Minibinder design against Geoalkalibacter bacteriohemerythrin

Target, bacteriohemerythrin from Geoalkalibacter sp.: MTITAFIQWTPAYSVRNTVLDRQHQFVIEVINELYQARLHRRTALEFRAIFQKLSQYTRTHLAYEEKFLADNGYPEQEAHARLHQAMKIRIHAIEQQNETDDVDISQELFDFLKDWWLTHILEEDMRYAKYFENRSS

Starting binder: SNSQKEKMKKYLKELKELQKAGNDSELIKAVIETIKRFLKFVDEIEDEDDINFLAKFTKIIFKRAAAEAAQ

Folding the sequences together gives this model.
Amino acid sequence: MTITAFIQWTPAYSVRNTVLDRQHQFVIEVINELYQARLHRRTALEFRAIFQKLSQYTRTHLAYEEKFLADNGYPEQEAHARLHQAMKIRIHAIEQQNETDDVDISQELFDFLKDWWLTHILEEDMRYAKYFENRSS
Amino acid sequence: SNSQKEKMKKYLKELKELQKAGNDSELIKAVIETIKRFLKFVDEIEDEDDINFLAKFTKIIFKRAAAEAAQ
Repeated sequence: MTITAFIQWTPAYSVRNTVLDRQHQFVIEVINELYQARLHRRTALEFRAIFQKLSQYTRTHLAYEEKFLADNGYPEQEAHARLHQAMKIRIHAIEQQNETDDVDISQELFDFLKDWWLTHILEEDMRYAKYFENRSS
Repeated sequence: SNSQKEKMKKYLKELKELQKAGNDSELIKAVIETIKRFLKFVDEIEDEDDINFLAKFTKIIFKRAAAEAAQ
């Protein structure tokens, strides 16, 4: 592939928070790494390494975002956390499958990541970004 | 696909008309660059589902830019 990044970060994705934006950039980097791994037919071990980065990251980012929303009074923070819980459950299921089967999980992980994260960041996270932008003006 | 290219060209035209009308925000500039990147590299993406997904992603930020300009 002559494209180095499947998704390139743009200010259009910003939620107007430097820490959260950097965390979202990391998710995009993981998606791009998975895309390259698919394109170059990397081994199951290489996909596990990418997935381990995502799993480790999930605890830090989702907890930070949930605390940020709760601390700052986002009215839909409970509903937002339920979406995060659903993601954590799905990631755990993928981890279990990868440990017990020699199935290539790269396709399932990539489909899950591009479906969930891109929609979540651009729709659900934008809802809280708009909420806080309106309050701070 | 050619359908997604045509859609992106229409978005690009609309954003450029907003710039001419004086709505030249950083968001509009960022979305224009994203669309230009899509058009430049879309033929190198083999999986149609990946193309459609990127187009969905671009449509979302296009709508954000258009809504901001309408305020």

All structures and binding outcomes here are computed predictions, and none is measured in an assay.

Round 1. R37M replaces the binder's Arg37, in helix 2, which hydrogen-bonds to the Ala5 backbone and Gln8 in the target's N-terminal loop. Predicted binding worsens. Met37 still rests on Gln8 but has no side-chain donor, and losing both hydrogen bonds is the likely cost.

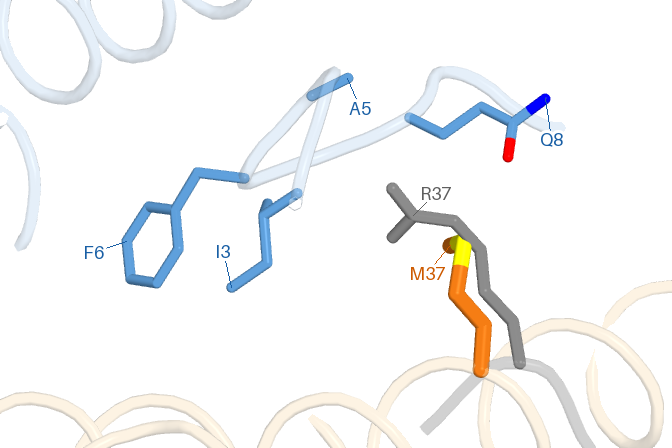
R37M near target Ala5 and Gln8, with the old side chain gray, the new one orange and target residues blue. Each close-up shows one of several predicted models, with close polar atoms joined by dashes; the discussion ignores those that don't recur across predictions.

Round 2. L54E/F57A/R64N alters helix 3. Leu54 touches target Phe6, Phe57 lies against target Ile7, Tyr13, Leu118 and Leu122, and Arg64 meets the target's Ala12 backbone and Met126. The variant is predicted to lose much affinity. No reliable pose emerges, perhaps because so much packing goes at once.

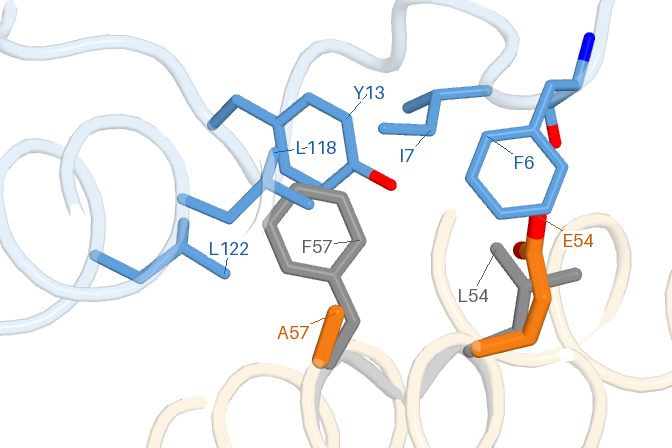
F57A and L54E laid onto the parent's pose, near target Phe6, Tyr13 and Leu118.

Round 3. V31L enlarges a helix 2 residue that only grazes target Ala12. There is reason to expect weaker binding. Leu31 finds no lasting contact with the target, and the contacts do not explain the drop.

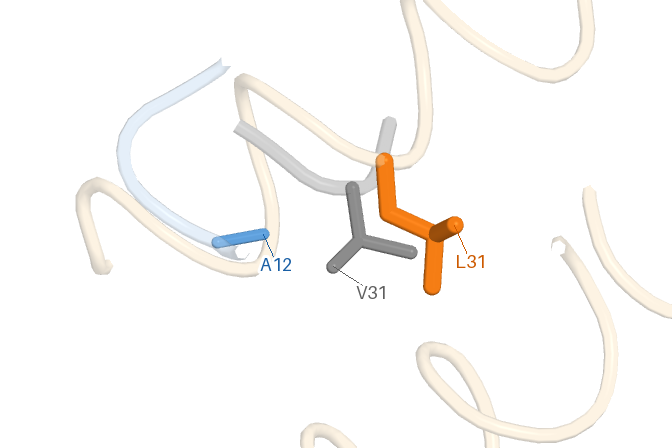
V31L beside target Ala12.

Round 4. A30E/F41H/R64N changes Ala30 and Phe41 in helix 2, which rest on target Pro11 and Ile3 respectively, along with Arg64. This binder is modelled to stick less well than the parent sequence. Glu30 and His41 keep those partners, but Asn64 merely brushes target Leu122, and Arg37 loses its bond to target Ala5. Fewer backbone hydrogen bonds may be responsible, though no swap is isolated.

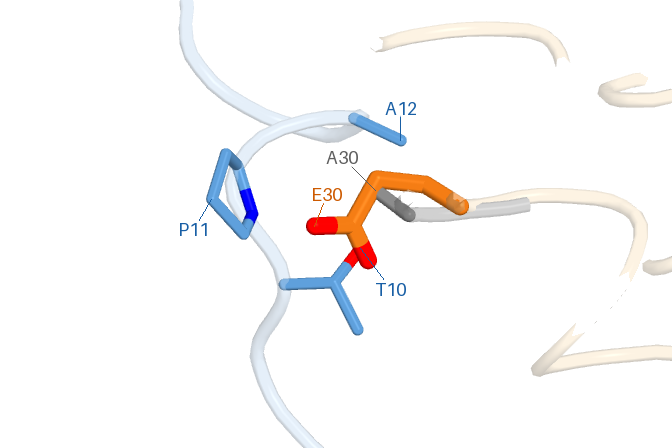
A30E near target Thr10, Pro11 and Ala12.

Round 5. E6K/R37F/F41Y reverses a helix 1 charge with no stable target contact, and changes Arg37 and Phe41, which lie along the target's N-terminal loop. The result is a far weaker predicted binder. Its placement is uncertain. Phenylalanine cannot supply Arg37's hydrogen bonds, but the other swaps may also contribute.

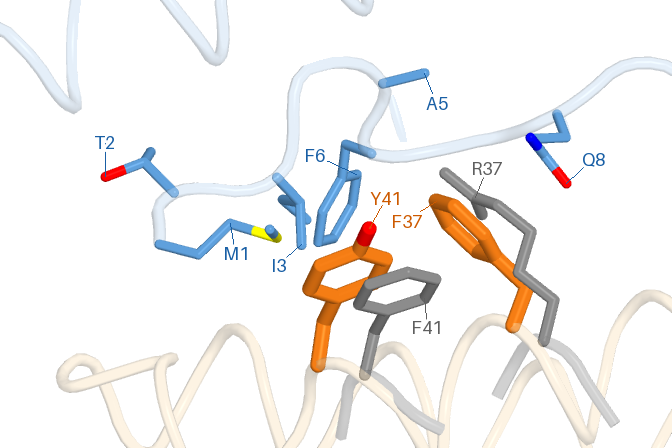
R37F and F41Y near target Ile3, Ala5 and Gln8.

Round 6. A30S/I45L/T58I changes Ala30, against target Pro11, the loop residue Ile45, against target Ile3, and Thr58 in helix 3, which has no regular partner. Computed binding declines. Ser30 stays on Pro11, Leu45 only skims target Tyr35, Ile58 finds no partner, and Phe57 leaves target Ile7. Thinner packing may explain the loss.

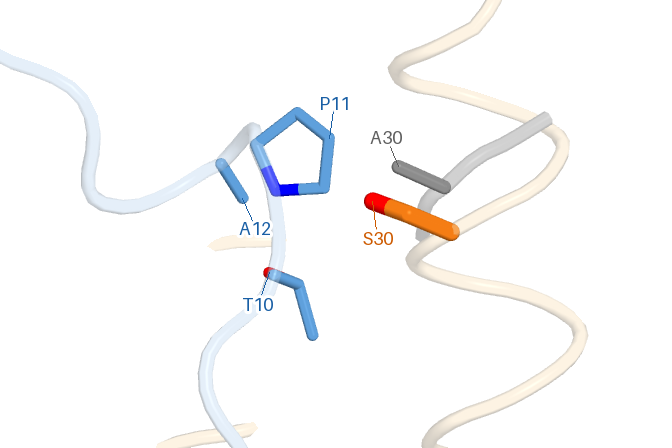
A30S near target Thr10 and Pro11.

Round 7. V31Y/D50E/R64L changes Val31, at the edge of target Ala12, Arg64, bonded to that residue's backbone, and Asp50 in helix 3, which touches target Phe6 and forms salt bridges with target Arg38 and Lys114. Predicted affinity falls sharply. The complex has no dependable pose. Glutamate keeps the charge but may reach too far, though its effect cannot be separated from the others.

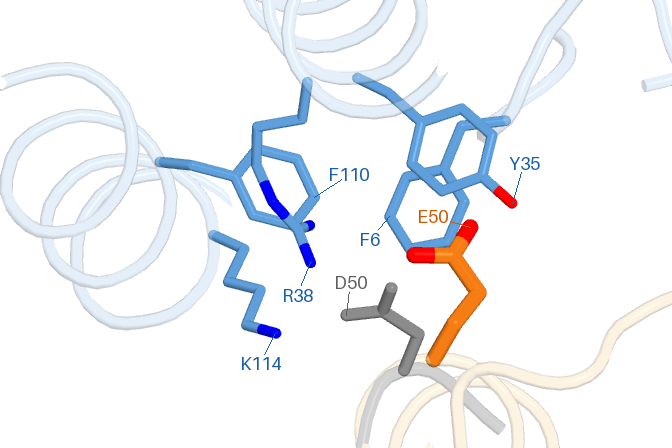
D50E laid onto the parent's pose, near target Arg38 and Lys114.

Round 8. R64L alone replaces the helix 3 arginine that bonds to the target's Ala12 backbone and leans on Met126. Binding is expected to weaken. Leu64 makes no persistent contact, while Ala30 and Ile61 part from target Pro11 and Ala12 respectively. Arginine's reach and hydrogen bond probably secure this end of the interface.

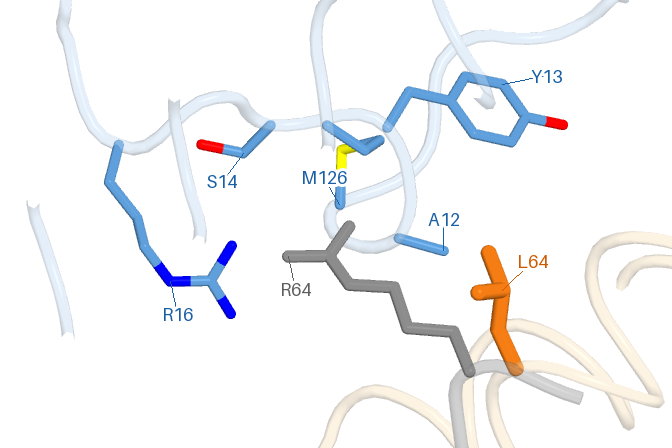
R64L near target Ala12 and Met126.

Round 9. L27I/A30V/F57Y changes Leu27 and Ala30 in helix 2, on target Ala12 and Pro11, and Phe57, amid target Ile7, Tyr13, Leu118 and Leu122. The model has this binder holding less well than the parent sequence. Tyr57 hydrogen-bonds to Tyr13 but leaves Leu118, Ile27 hardly reaches Ala12, and Val30 shifts to target Thr10. Ile60 and Ile61 also lose Leu122, so lost packing plausibly outweighs the new bond.

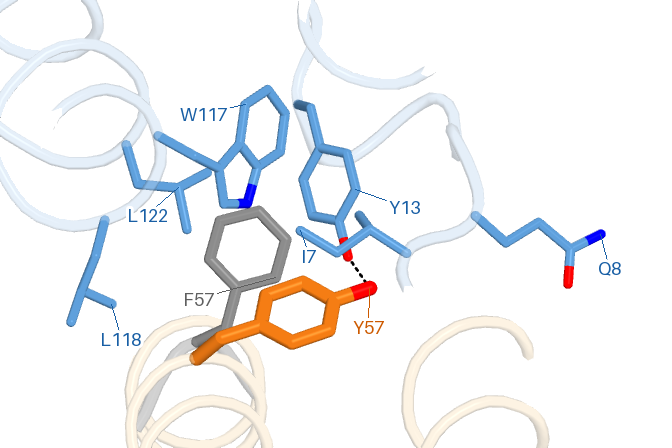
F57Y among target Ile7, Tyr13, Leu118 and Leu122.

Round 10. R37T/D49Y/D50F replaces Arg37, bonded to target Ala5 and Gln8, Asp49 in helix 3, just touching target Lys114, and Asp50, paired with target Arg38 and Lys114. A much weaker binder is predicted. It settles into no clear pose, possibly because the aromatics cannot form salt bridges and threonine lacks arginine's reach.

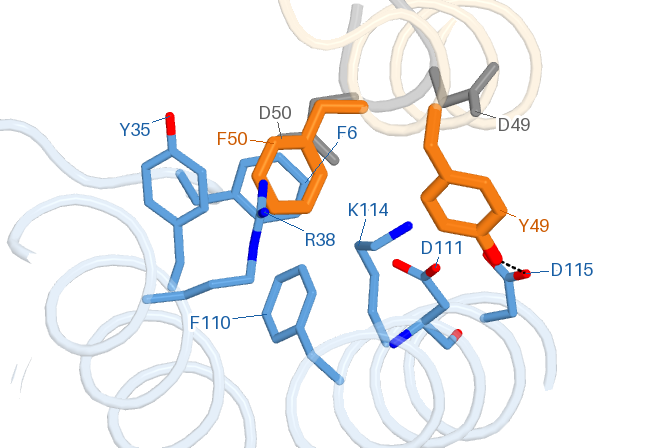
D50F and D49Y near target Arg38, Asp111 and Lys114.

Round 11. A30S/I45L/D49S changes Ala30, on target Pro11, Ile45, on target Ile3, and Asp49, at the fringe of target Lys114. Predicted binding improves, and this becomes the parent sequence. Ser30 hydrogen-bonds to target Thr10, Leu45 meets target Phe6, and Ser49 hydrogen-bonds to target Gln107 and Asp111, although Asp50 loses its bridge to target Arg38. Serine plausibly suits Asp111 better than another acid does. The contrast with round 6 points toward D49S, but that round also included T58I, so the credit is uncertain.

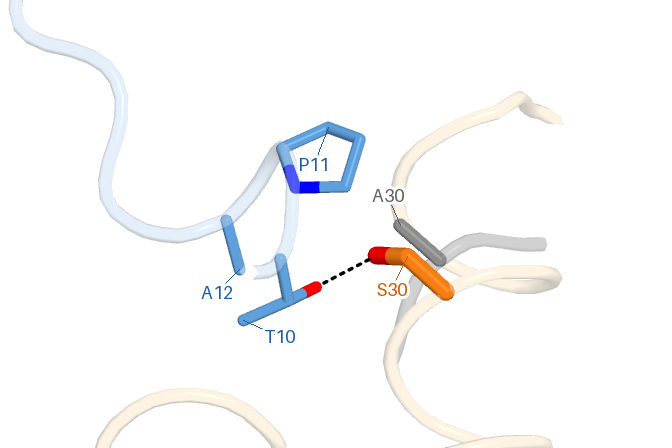
A30S beside target Thr10, Pro11 and Ala12.

Round 12. L54F/K56R/R64E changes three helix 3 residues. Leu54 touches target Phe6, Lys56 pairs with target Asp115, and Arg64 now bonds to the target's Leu122 backbone and rests on Leu122 and Met126. The variant is expected to lose a great deal of affinity. Arg56 keeps the bridge and adds a bond to target Thr119, but Phe54 scarcely meets Phe6 and Glu64 turns to target Lys130. The new polar contacts apparently fail to replace the lost ones.

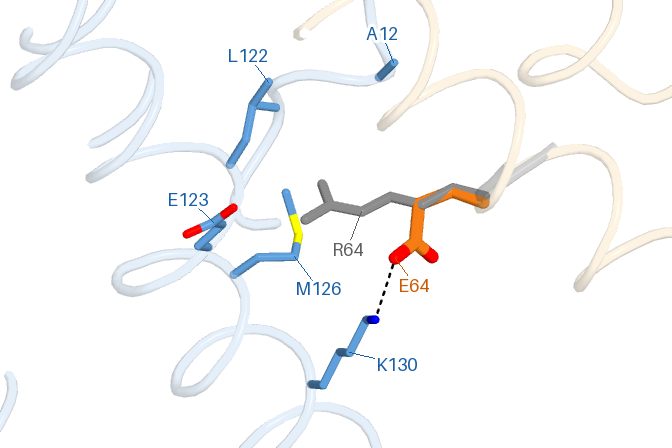
R64E near target Leu122, Met126 and Lys130.

Round 13. K56E reverses the charge of the binder lysine paired with target Asp115. The prediction is for far weaker binding. Glu56 rests on target Leu118 without a salt bridge, Leu45 loses target Phe6, and Asp47 and Ser49 lose target Gln107. Replacing attraction to Asp115 with repulsion is the probable cause.

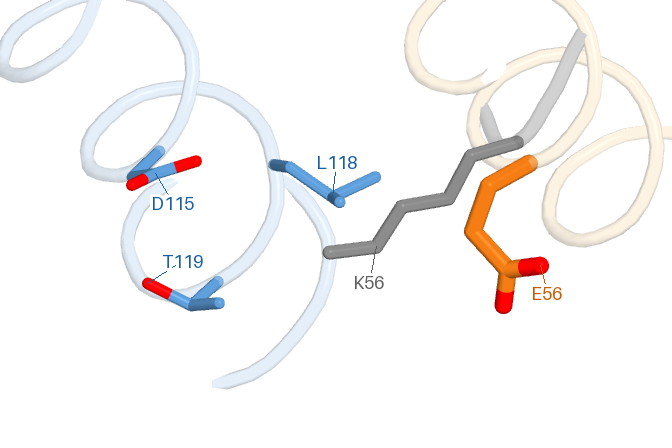
K56E near target Asp115 and Leu118.

Round 14. F53Y adds a hydroxyl to a helix 3 ring nestled against target Phe6, Ile7, Lys114, Asp115 and Leu118. This binder is predicted to stick less well than the parent sequence. Tyr53 bonds to the Lys114 backbone but leaves Ile7 and Asp115, and Ser49 loses both hydrogen bonds. Accommodating the hydroxyl seems to disturb the neighboring fit.

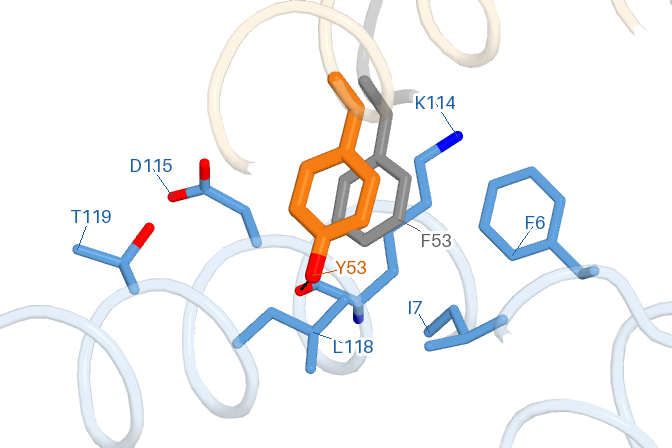
F53Y among target Phe6, Ile7, Lys114 and Leu118.

Round 15. F57E puts an acid in place of the helix 3 ring that now contacts target Asp115, Leu118, Thr119 and Leu122. The result is a stronger predicted binder, which becomes the parent sequence. Glu57 hydrogen-bonds to target Tyr13 and lies against Tyr13 and Leu118, while Lys56 and Ile60 gain target Leu118 and Glu123 respectively. Ser30's bond to target Thr10 and Leu45's contact with target Phe6 disappear. Tyr57 also bonded to Tyr13 in round 9, so glutamate's advantage may lie in making that bond with a slimmer side chain.

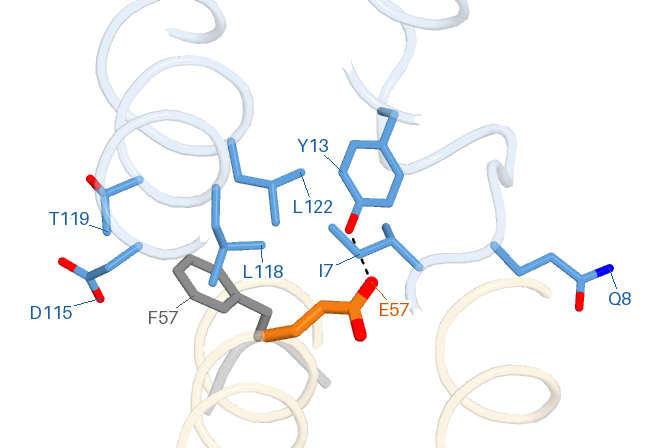
F57E near target Tyr13, Leu118 and Leu122.

Round 16. R37Y replaces Arg37, which touches target Ile3 and bonds to the target's Ala5 backbone and Gln8. Modelled binding worsens greatly. Tyr37 keeps the packing and the Ala5 bond but loses the Gln8 bond, and Ser49 lets go of target Asp111. As with Met37, the missing Gln8 bond may matter, though the contacts do not fully explain so large a fall.

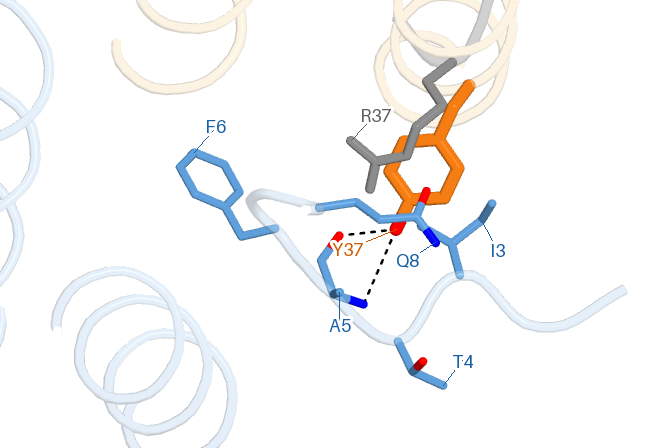
R37Y near target Ile3, Ala5 and Gln8.

Round 17. S3A/F41Y/E44Q changes Ser3 in helix 1, which has no lasting target contact, and Phe41 and Glu44 in helix 2, on target Ile3 and Met1. Predicted affinity stays about the same, and the parent sequence is retained. Tyr41 keeps Ile3, and both Tyr41 and Gln44 hydrogen-bond to target Thr2. Bonds near a chain end, which is often flexible, may add little.

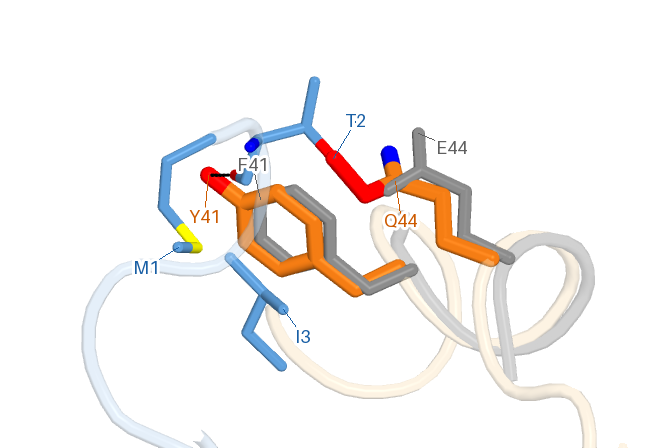
F41Y and E44Q near target Met1, Thr2 and Ile3.

The best design carries A30S/I45L/D49S/F57E and is predicted to bind far better than the start, with a confidently modelled interface.

Final binder: SNSQKEKMKKYLKELKELQKAGNDSELIKSVIETIKRFLKFVDELEDESDINFLAKETKIIFKRAAAEAAQ

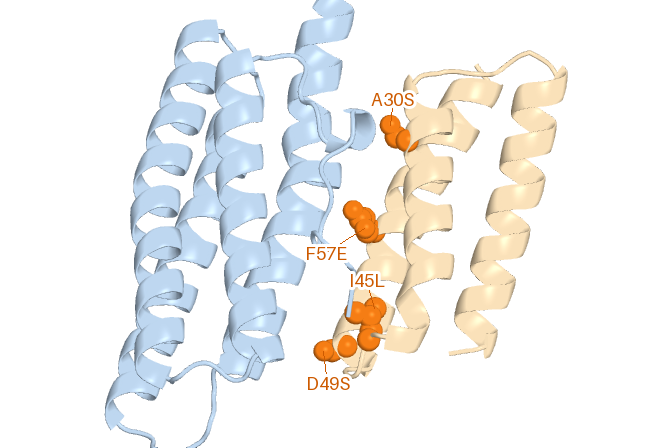
The final complex, with the target pale blue, the binder pale orange and side chains that differ from the start as orange spheres.

The predictions favor arginines at binder positions 37 and 64, the first bonding to target Ala5 and Gln8, the second reaching target Ala12 and Met126. Along helix 3 they favor Lys56 opposite target Asp115, Phe53 against target Phe6, Ile7 and Leu118, and Glu57 bonding to target Tyr13. With less direct evidence, they favor a small polar residue at 49 beside target Asp111, and Asp50 facing target Arg38 and Lys114. Nonpolar Leu27, Phe41, Leu54, Ile60 and Ile61 complete the binder's packing, though none is tested alone.

The changes to avoid, by these predictions, are an acid at 56, tyrosine at 53, leucine at 31 and replacements that forfeit either arginine's hydrogen bonds. Extra bonds to target Thr2 bring no evident gain, and elsewhere a new hydrogen bond often fails to offset the contacts lost around it.